Client: A lone glutamate borders a patch rich in methionine and leucine on my target, a DUF3231 family protein from the Terrabacteria group. I have a 91-residue minibinder for it.

The target sequence: MGILSGKPEDEPLHFGEVFGIWTHLLTNNGLIAAYQTFSNHVGDVDLKKHIDESIQGMKEENLQLEKLFKTNGIGLPPAPPERPQANLEEIPVGARFSDPEISAALSLDVAKGLVACSQVMGQSIREDVAMMYGQFHMKKALFGAKMLLVY

The starting binder: GVLERLEANPALQFLAQLAIDNARRTKSKLVKSLRVMAMFAVLAGAEGKFTKDDTKDMREYLKELGFSDDEIDETVDYLKDFLRKEGVPVQ

Folding the sequences together gives this model.
């Protein structure tokens, strides 16, 4: 069996793993809603694509993390309501986020997400948690590199 | 090395530097391998491909971290498979 097996263990999640994962879910829940708002505000097509891709990526992470918590009997953090699609022309000009503001928030959140993924991965006792966060980490690193080349 | 190849983009250089610094501090070979894979994922995203030279560089980094040839093969193959699934050309 190799170093990357990621085999599930019989032991429960330890407190550090629970805290890291719970916090990640809470953060993703808030960012999904915020980024749905950004998607309505953004003018640049490529930036909108990156925002929408980020939403999808966080939802995919949440599906895996929520399944893990469910099988370990751990309650989910709260989530704000999702934001529906809206027409840009219905948003008053003075209330709109600008593309530079959205791009900066995305860049910062990608950097924060990389640190958080690496931290949970490094603190994990369970190899399946380390592998899951390693995959999140690699995917977020790849996304960040592609995004930063555009801007 | 890798950091020089990202010299023109300081944000990417910072992300790659953070990943390798964390890998050097970690005692777990599992976590070391995952962090090295993240550094090379940054490079692959920046270059749009993963070349034979990238494989050579990655193998050298893993050797510096004390990985055996079998562990290096496993780690490199895992990253290549990941990149293929993500649509990144792999030599």
């Amino acid at each position: 069996m190799g170093i990357l097996s990621g085999k599930p263990e019989d032991e429960p999640l330890h407190f550090g793993e629970v805290f890291g994962i719970w916090t990640h879910l809470l953060t993703n829940n808030g960012l999904i809603a915020a980024y749905q708002t950004f998607s309505n505000h953004v003018g640049d097509v490529d930036l909108k694509k990156h925002i929408d891709e980020s939403i999808q990526g966080m939802k995919e992470e949440n599906l895996q993390l929520e399944k893990l918590f469910k099988t370990n009997g751990i309650g989910l953090p709260p989530a704000p309501p999702e934001r529906p699609q809206a027409n840009l022309e219905e948003i008053p000009v003075g209330a709109r986020f600008s593309d530079p503001e959205i791009s900066a928030a995305l860049s910062l959140d990608v950097a924060k997400g990389l640190v958080a993924c690496s931290q949970v991965m490094g603190q994990s006792i369970r190899e399946d948690v380390a592998m899951m966060y390693g995959q999140f980490h690699m995917k977020k690193a790849l996304f960040g590199a592609k995004m930063l080349l555009v801007y | 090395g890798v950091l020089e190849r990202l010299e023109a983009n300081p944000a990417l250089q910072f992300l790659a530097q953070l990943a390798i610094d964390n890998a050097r501090r970690t005692k777990s070979k599992l976590v070391k391998s995952l962090r090295v894979m993240a550094m090379f994922a940054v490079l692959a995203g920046a270059e749009g491909k993963f070349t034979k030279d990238d494989t050579k560089d990655m193998r050298e980094y893993l050797k510096e971290l004390g990985f055996s040839d079998d562990e290096i093969d496993e780690t490199v193959d895992y990253l290549k498979d990941f990149l293929r699934k993500e649509g990144v050309p792999v030599q």

Consultant: The binder's helices 2, 3 and 5 face the target's helices and its N-terminal loop, around I3 and L4. Every structure and binding effect here is a model's prediction, untested by any assay.

Client: What about V to I at position 42, A to G at position 44 and L to I at position 79?

Consultant: Predicted binding is essentially unchanged. In helix 3, I42 rests on the target's A141 as valine did, and the other positions are marginal to the interface. The starting design remains the current lead.

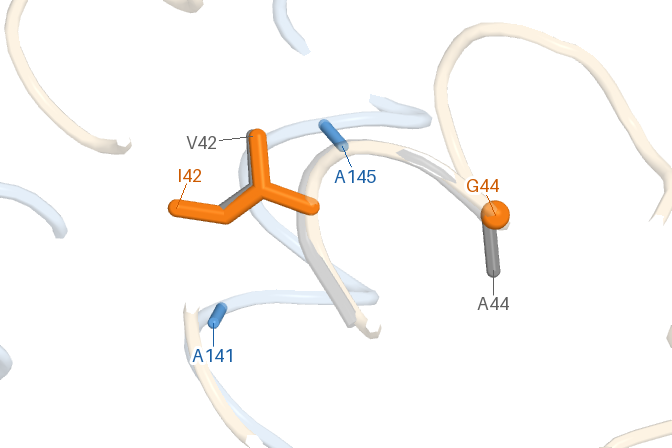
V to I at position 42 and A to G at position 44 near target A141 and A145, with old side chains gray, new ones orange and target residues blue. Each close-up shows one of several predicted models, with close polar atoms joined by dashes; some don't hold up in repeat predictions, and the text doesn't count them.

Client: And N to F at position 9, L to K at position 12 and M to F at position 37?

Consultant: That comes out behind in the prediction. L12 in helix 2 lies against the target's A145, L148 and L149, while lysine keeps only L148, plausibly a poor trade on a greasy surface. F9 finds no stable partner, and F37 keeps methionine's contacts.

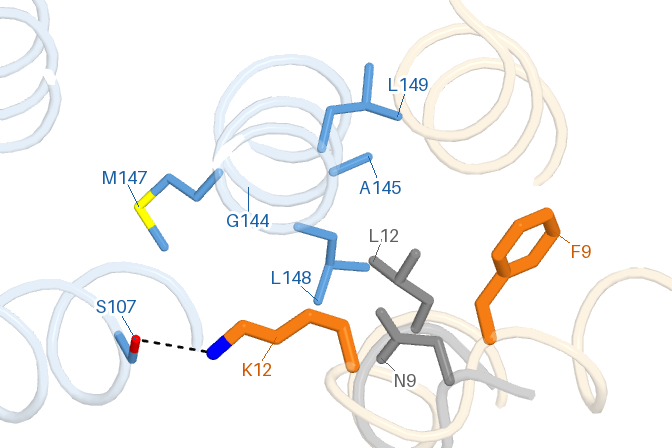
L to K at position 12 and N to F at position 9, near target A145, L148 and L149.

Client: L to Y at position 30, A to R at position 41 and A to I at position 46?

Consultant: The binder is far less likely to bind, by the model. No reliable placement emerges, so there are no new contacts to read. All these edits add bulk to helix 3, which may crowd the interface.

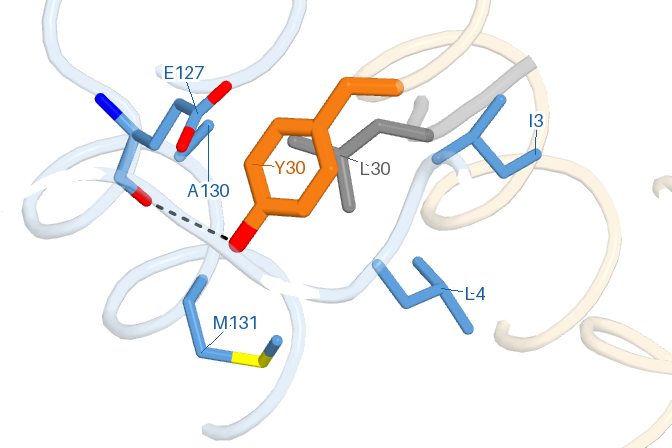
L to Y at position 30, near target L4, E127 and M131.

Client: L to R at position 30 with T to S at position 75?

Consultant: This step is predicted to strengthen binding, and it becomes the current lead. Leucine offered only nonpolar contact. Arginine still lies along the target's M131, but adds a salt bridge to the bordering glutamate, E127, and a hydrogen bond to the I3 backbone. S75 only grazes the target, like threonine, so R30 is the likelier cause.

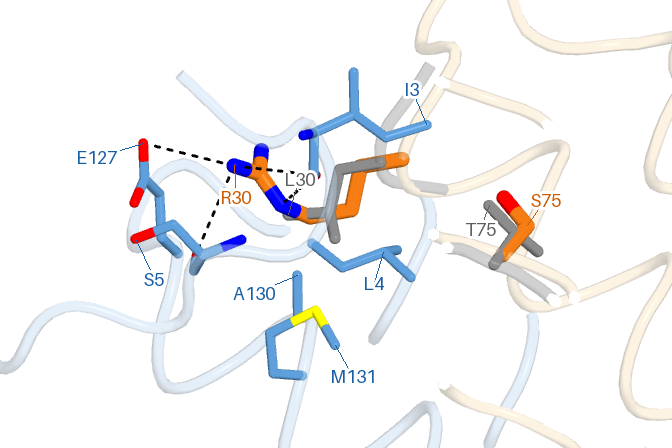
L to R at position 30 and T to S at position 75, near target I3, E127 and M131.

Client: K to R at position 29, A to G at position 38 and E to P at position 71?

Consultant: The prediction is about level, so the current lead stays. Glycine loosens the contact with the target's H137, though the binder's A19 gains a backbone hydrogen bond there. R29 remains peripheral, and P71 still meets the target's I3.

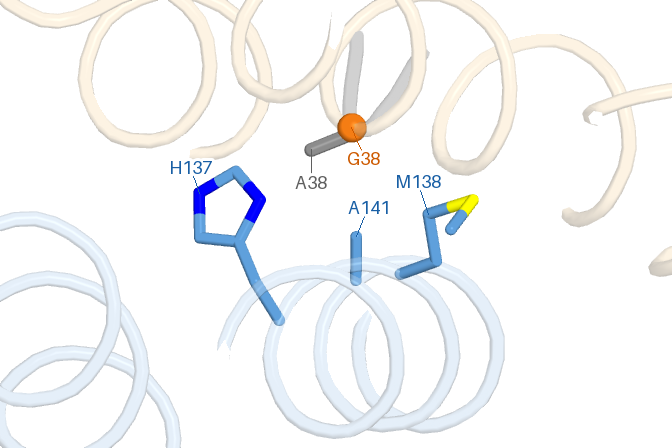
A to G at position 38, near target H137, M138 and A141.

Client: Y to M at position 78 and F to Y at position 82?

Consultant: These are predicted to diminish binding sharply, leaving no trustworthy arrangement. In the current lead, Y78 of helix 5 covers the target's L4, M131 and M138 and hydrogen-bonds to Q135, while F82 meets M138 and K139. Losing one ring or adding a hydroxyl to the other could be responsible.

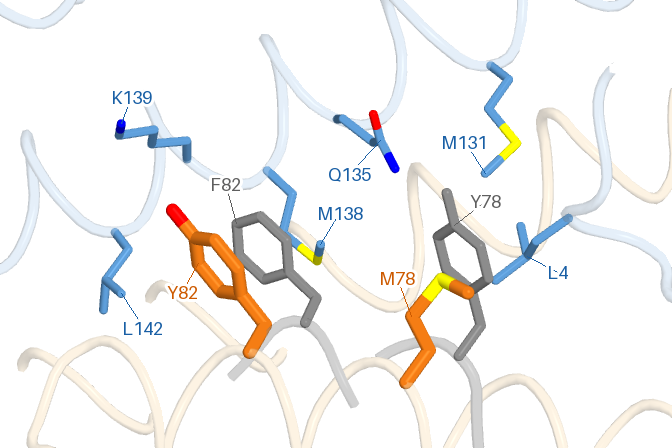
Y to M at position 78 and F to Y at position 82, near target Q135, M138 and K139.

Client: L to F at position 12, L to Y at position 18 and Y to N at position 78?

Consultant: The variant comes out far behind in the prediction. Y18 gains the target's V115, but F12 loses A145, and the short N78 retains only L4. Tyrosine's reach at position 78 probably matters, though it never changes alone.

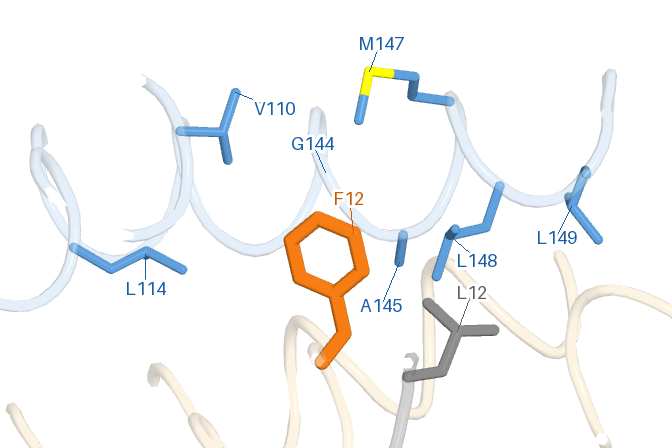
L to F at position 12, near target A145 and L148.

Client: N to L at position 22 and R to L at position 30?

Consultant: They are predicted to weaken binding. Leucine cannot reproduce N22's hydrogen bond from helix 2 to the target's S118, nor R30's salt bridge and backbone bond. Either loss could contribute.

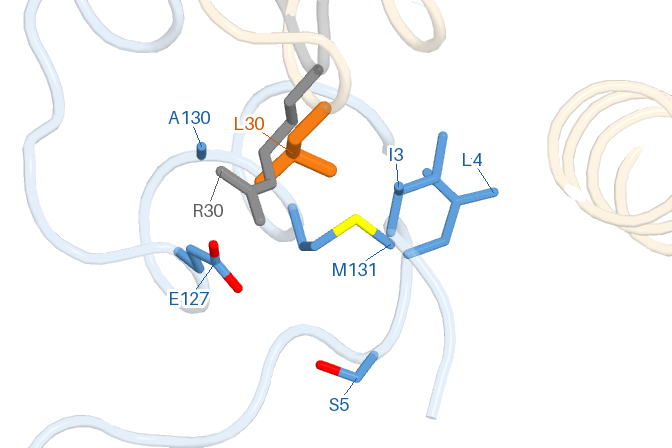
R to L at position 30, near target I3, E127 and M131.

Client: R to E at position 30, F to I at position 67 and E to H at position 74?

Consultant: Binding becomes much less likely, by the model. E30 puts a negative charge beside the target's E127, suggesting repulsion. The loop residue I67 lets go of the target's I3, and H74 loses the hydrogen bonds that E74 makes from helix 5 to the I3 and L4 backbone.

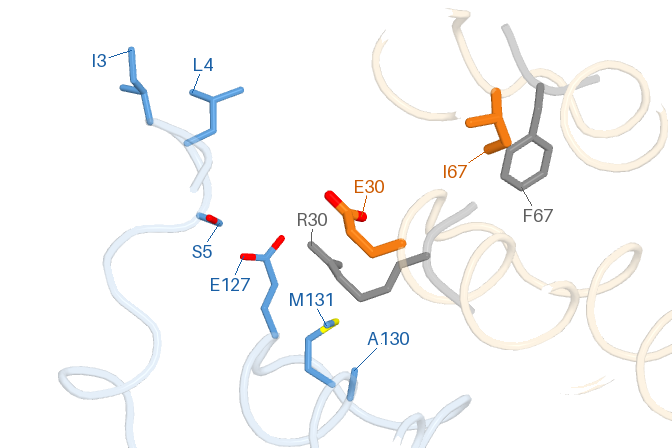
R to E at position 30 and F to I at position 67, near target I3 and E127.

Client: A to H at position 41, E to D at position 71 and L to P at position 83?

Consultant: This set falls far behind in the prediction, with no dependable bound structure. Histidine may not fit where alanine skims the target's M138, A141 and L142. Proline could also distort helix 5 where L83 meets the target's L142.

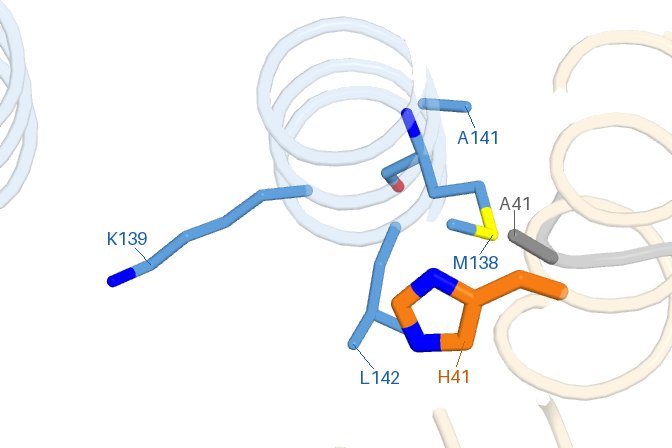
A to H at position 41, overlaid on the earlier design's pose, near target M138, A141 and L142.

Client: A to F at position 11, S to M at position 33 and E to K at position 74?

Consultant: The step is predicted to weaken binding greatly. F11 reaches the target's S107 and L148, but M33 and K74 have no lasting contact. Glutamate can accept hydrogen bonds from backbone NH groups and lysine cannot, which may release the target's loop.

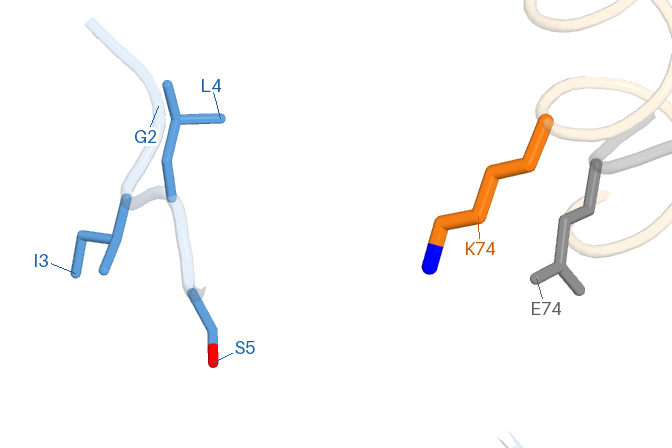
E to K at position 74, near target G2, I3 and L4.

Client: G to D at position 45 and E to Q at position 74?

Consultant: That pair is much less likely to bind, by the model. Glutamine keeps the hydrogen bond to the target's I3 but drops the one to L4. D45 also presses a charge against the target's nonpolar L142, so the cost may be shared.

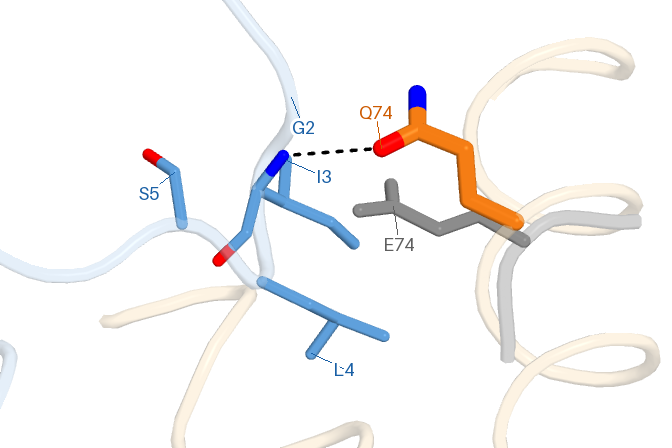
E to Q at position 74, near target G2, I3 and L4.

Client: R to S at position 30 and E to M at position 71?

Consultant: Together they are predicted to diminish binding heavily. Serine falls short of the target's E127 and M131, while M71 preserves the I3 contact, which points toward the missing arginine.

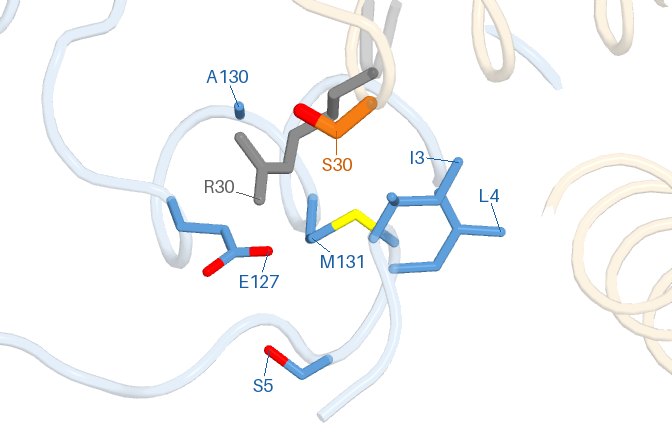
R to S at position 30, near target I3, E127 and M131.

Client: E to Y at position 71, E to K at position 74 and E to A at position 86?

Consultant: This comes out a long way behind in the prediction. Y71 and K74 both touch the target's I3, but position 74's backbone bonds vanish. A86 also forfeits a salt bridge from helix 5 to the target's K139.

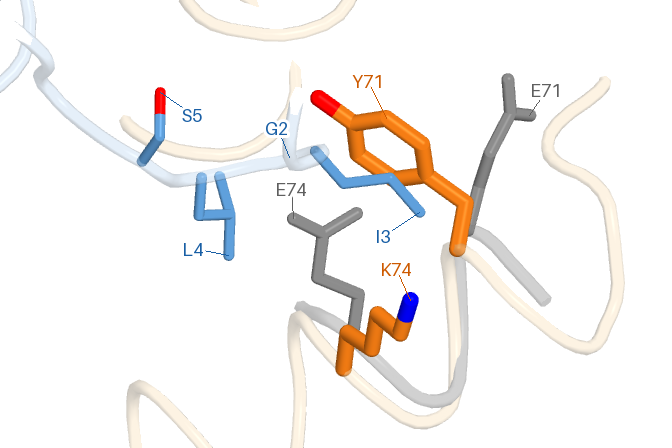
E to K at position 74 and E to Y at position 71, near target G2, I3 and L4.

Client: A to Q at position 11, S to A at position 33 and A to F at position 38?

Consultant: These are predicted to boost binding, and all join the current lead. Alanine at position 38 met only the target's H137, whereas phenylalanine spreads over L114, H137, M138 and A141. Q11 and A33 stay marginal, so the ring filling a largely nonpolar space is the likeliest explanation.

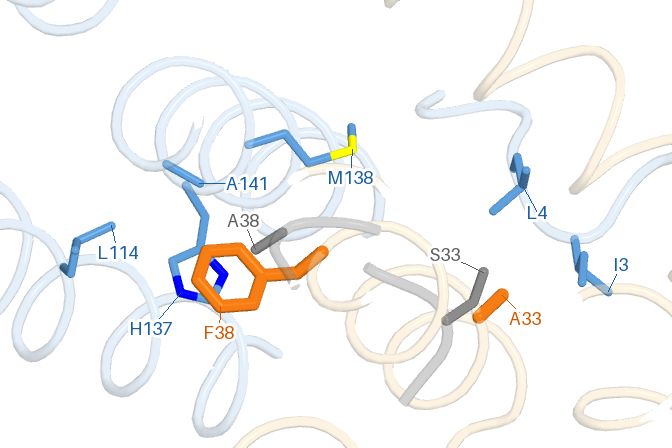
A to F at position 38 and S to A at position 33, near target L4, L114, H137 and M138.

Client: Which design is best overall?

Consultant: That one, carrying Q11, R30, A33, F38 and S75. It comes out far ahead of the start in the prediction, with a confidently modelled interface.

Its sequence: GVLERLEANPQLQFLAQLAIDNARRTKSKRVKALRVMFMFAVLAGAEGKFTKDDTKDMREYLKELGFSDDEIDESVDYLKDFLRKEGVPVQ

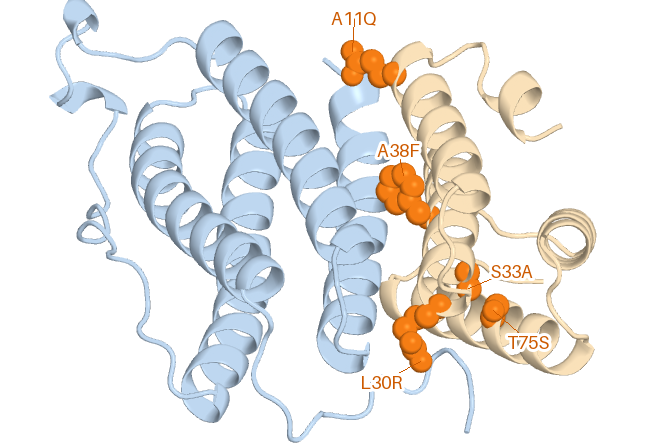
The final complex, with the target pale blue, the binder pale orange and side chains that differ from the start as orange spheres.

Client: So what does this target want?

Consultant: Most of the interface rests on the binder's helices 3 and 5. The predictions favor arginine at position 30 for the target's E127, glutamate at position 74 for the I3 and L4 backbone, and phenylalanine at position 38 beside H137. They also favor keeping Y78 by the target's Q135, F82 on M138, E86 by K139 and L12 on A145. The binder's L34 and R35, never edited, supply nonpolar contact at M121 and hydrogen bonds to S118.

Since the edits come in groups, individual credit is inferred. Still, the predictions argue against short or acidic residues at position 30, replacing E74 or Y78, bulk at position 41, charge at position 12 or 45, and proline at position 83.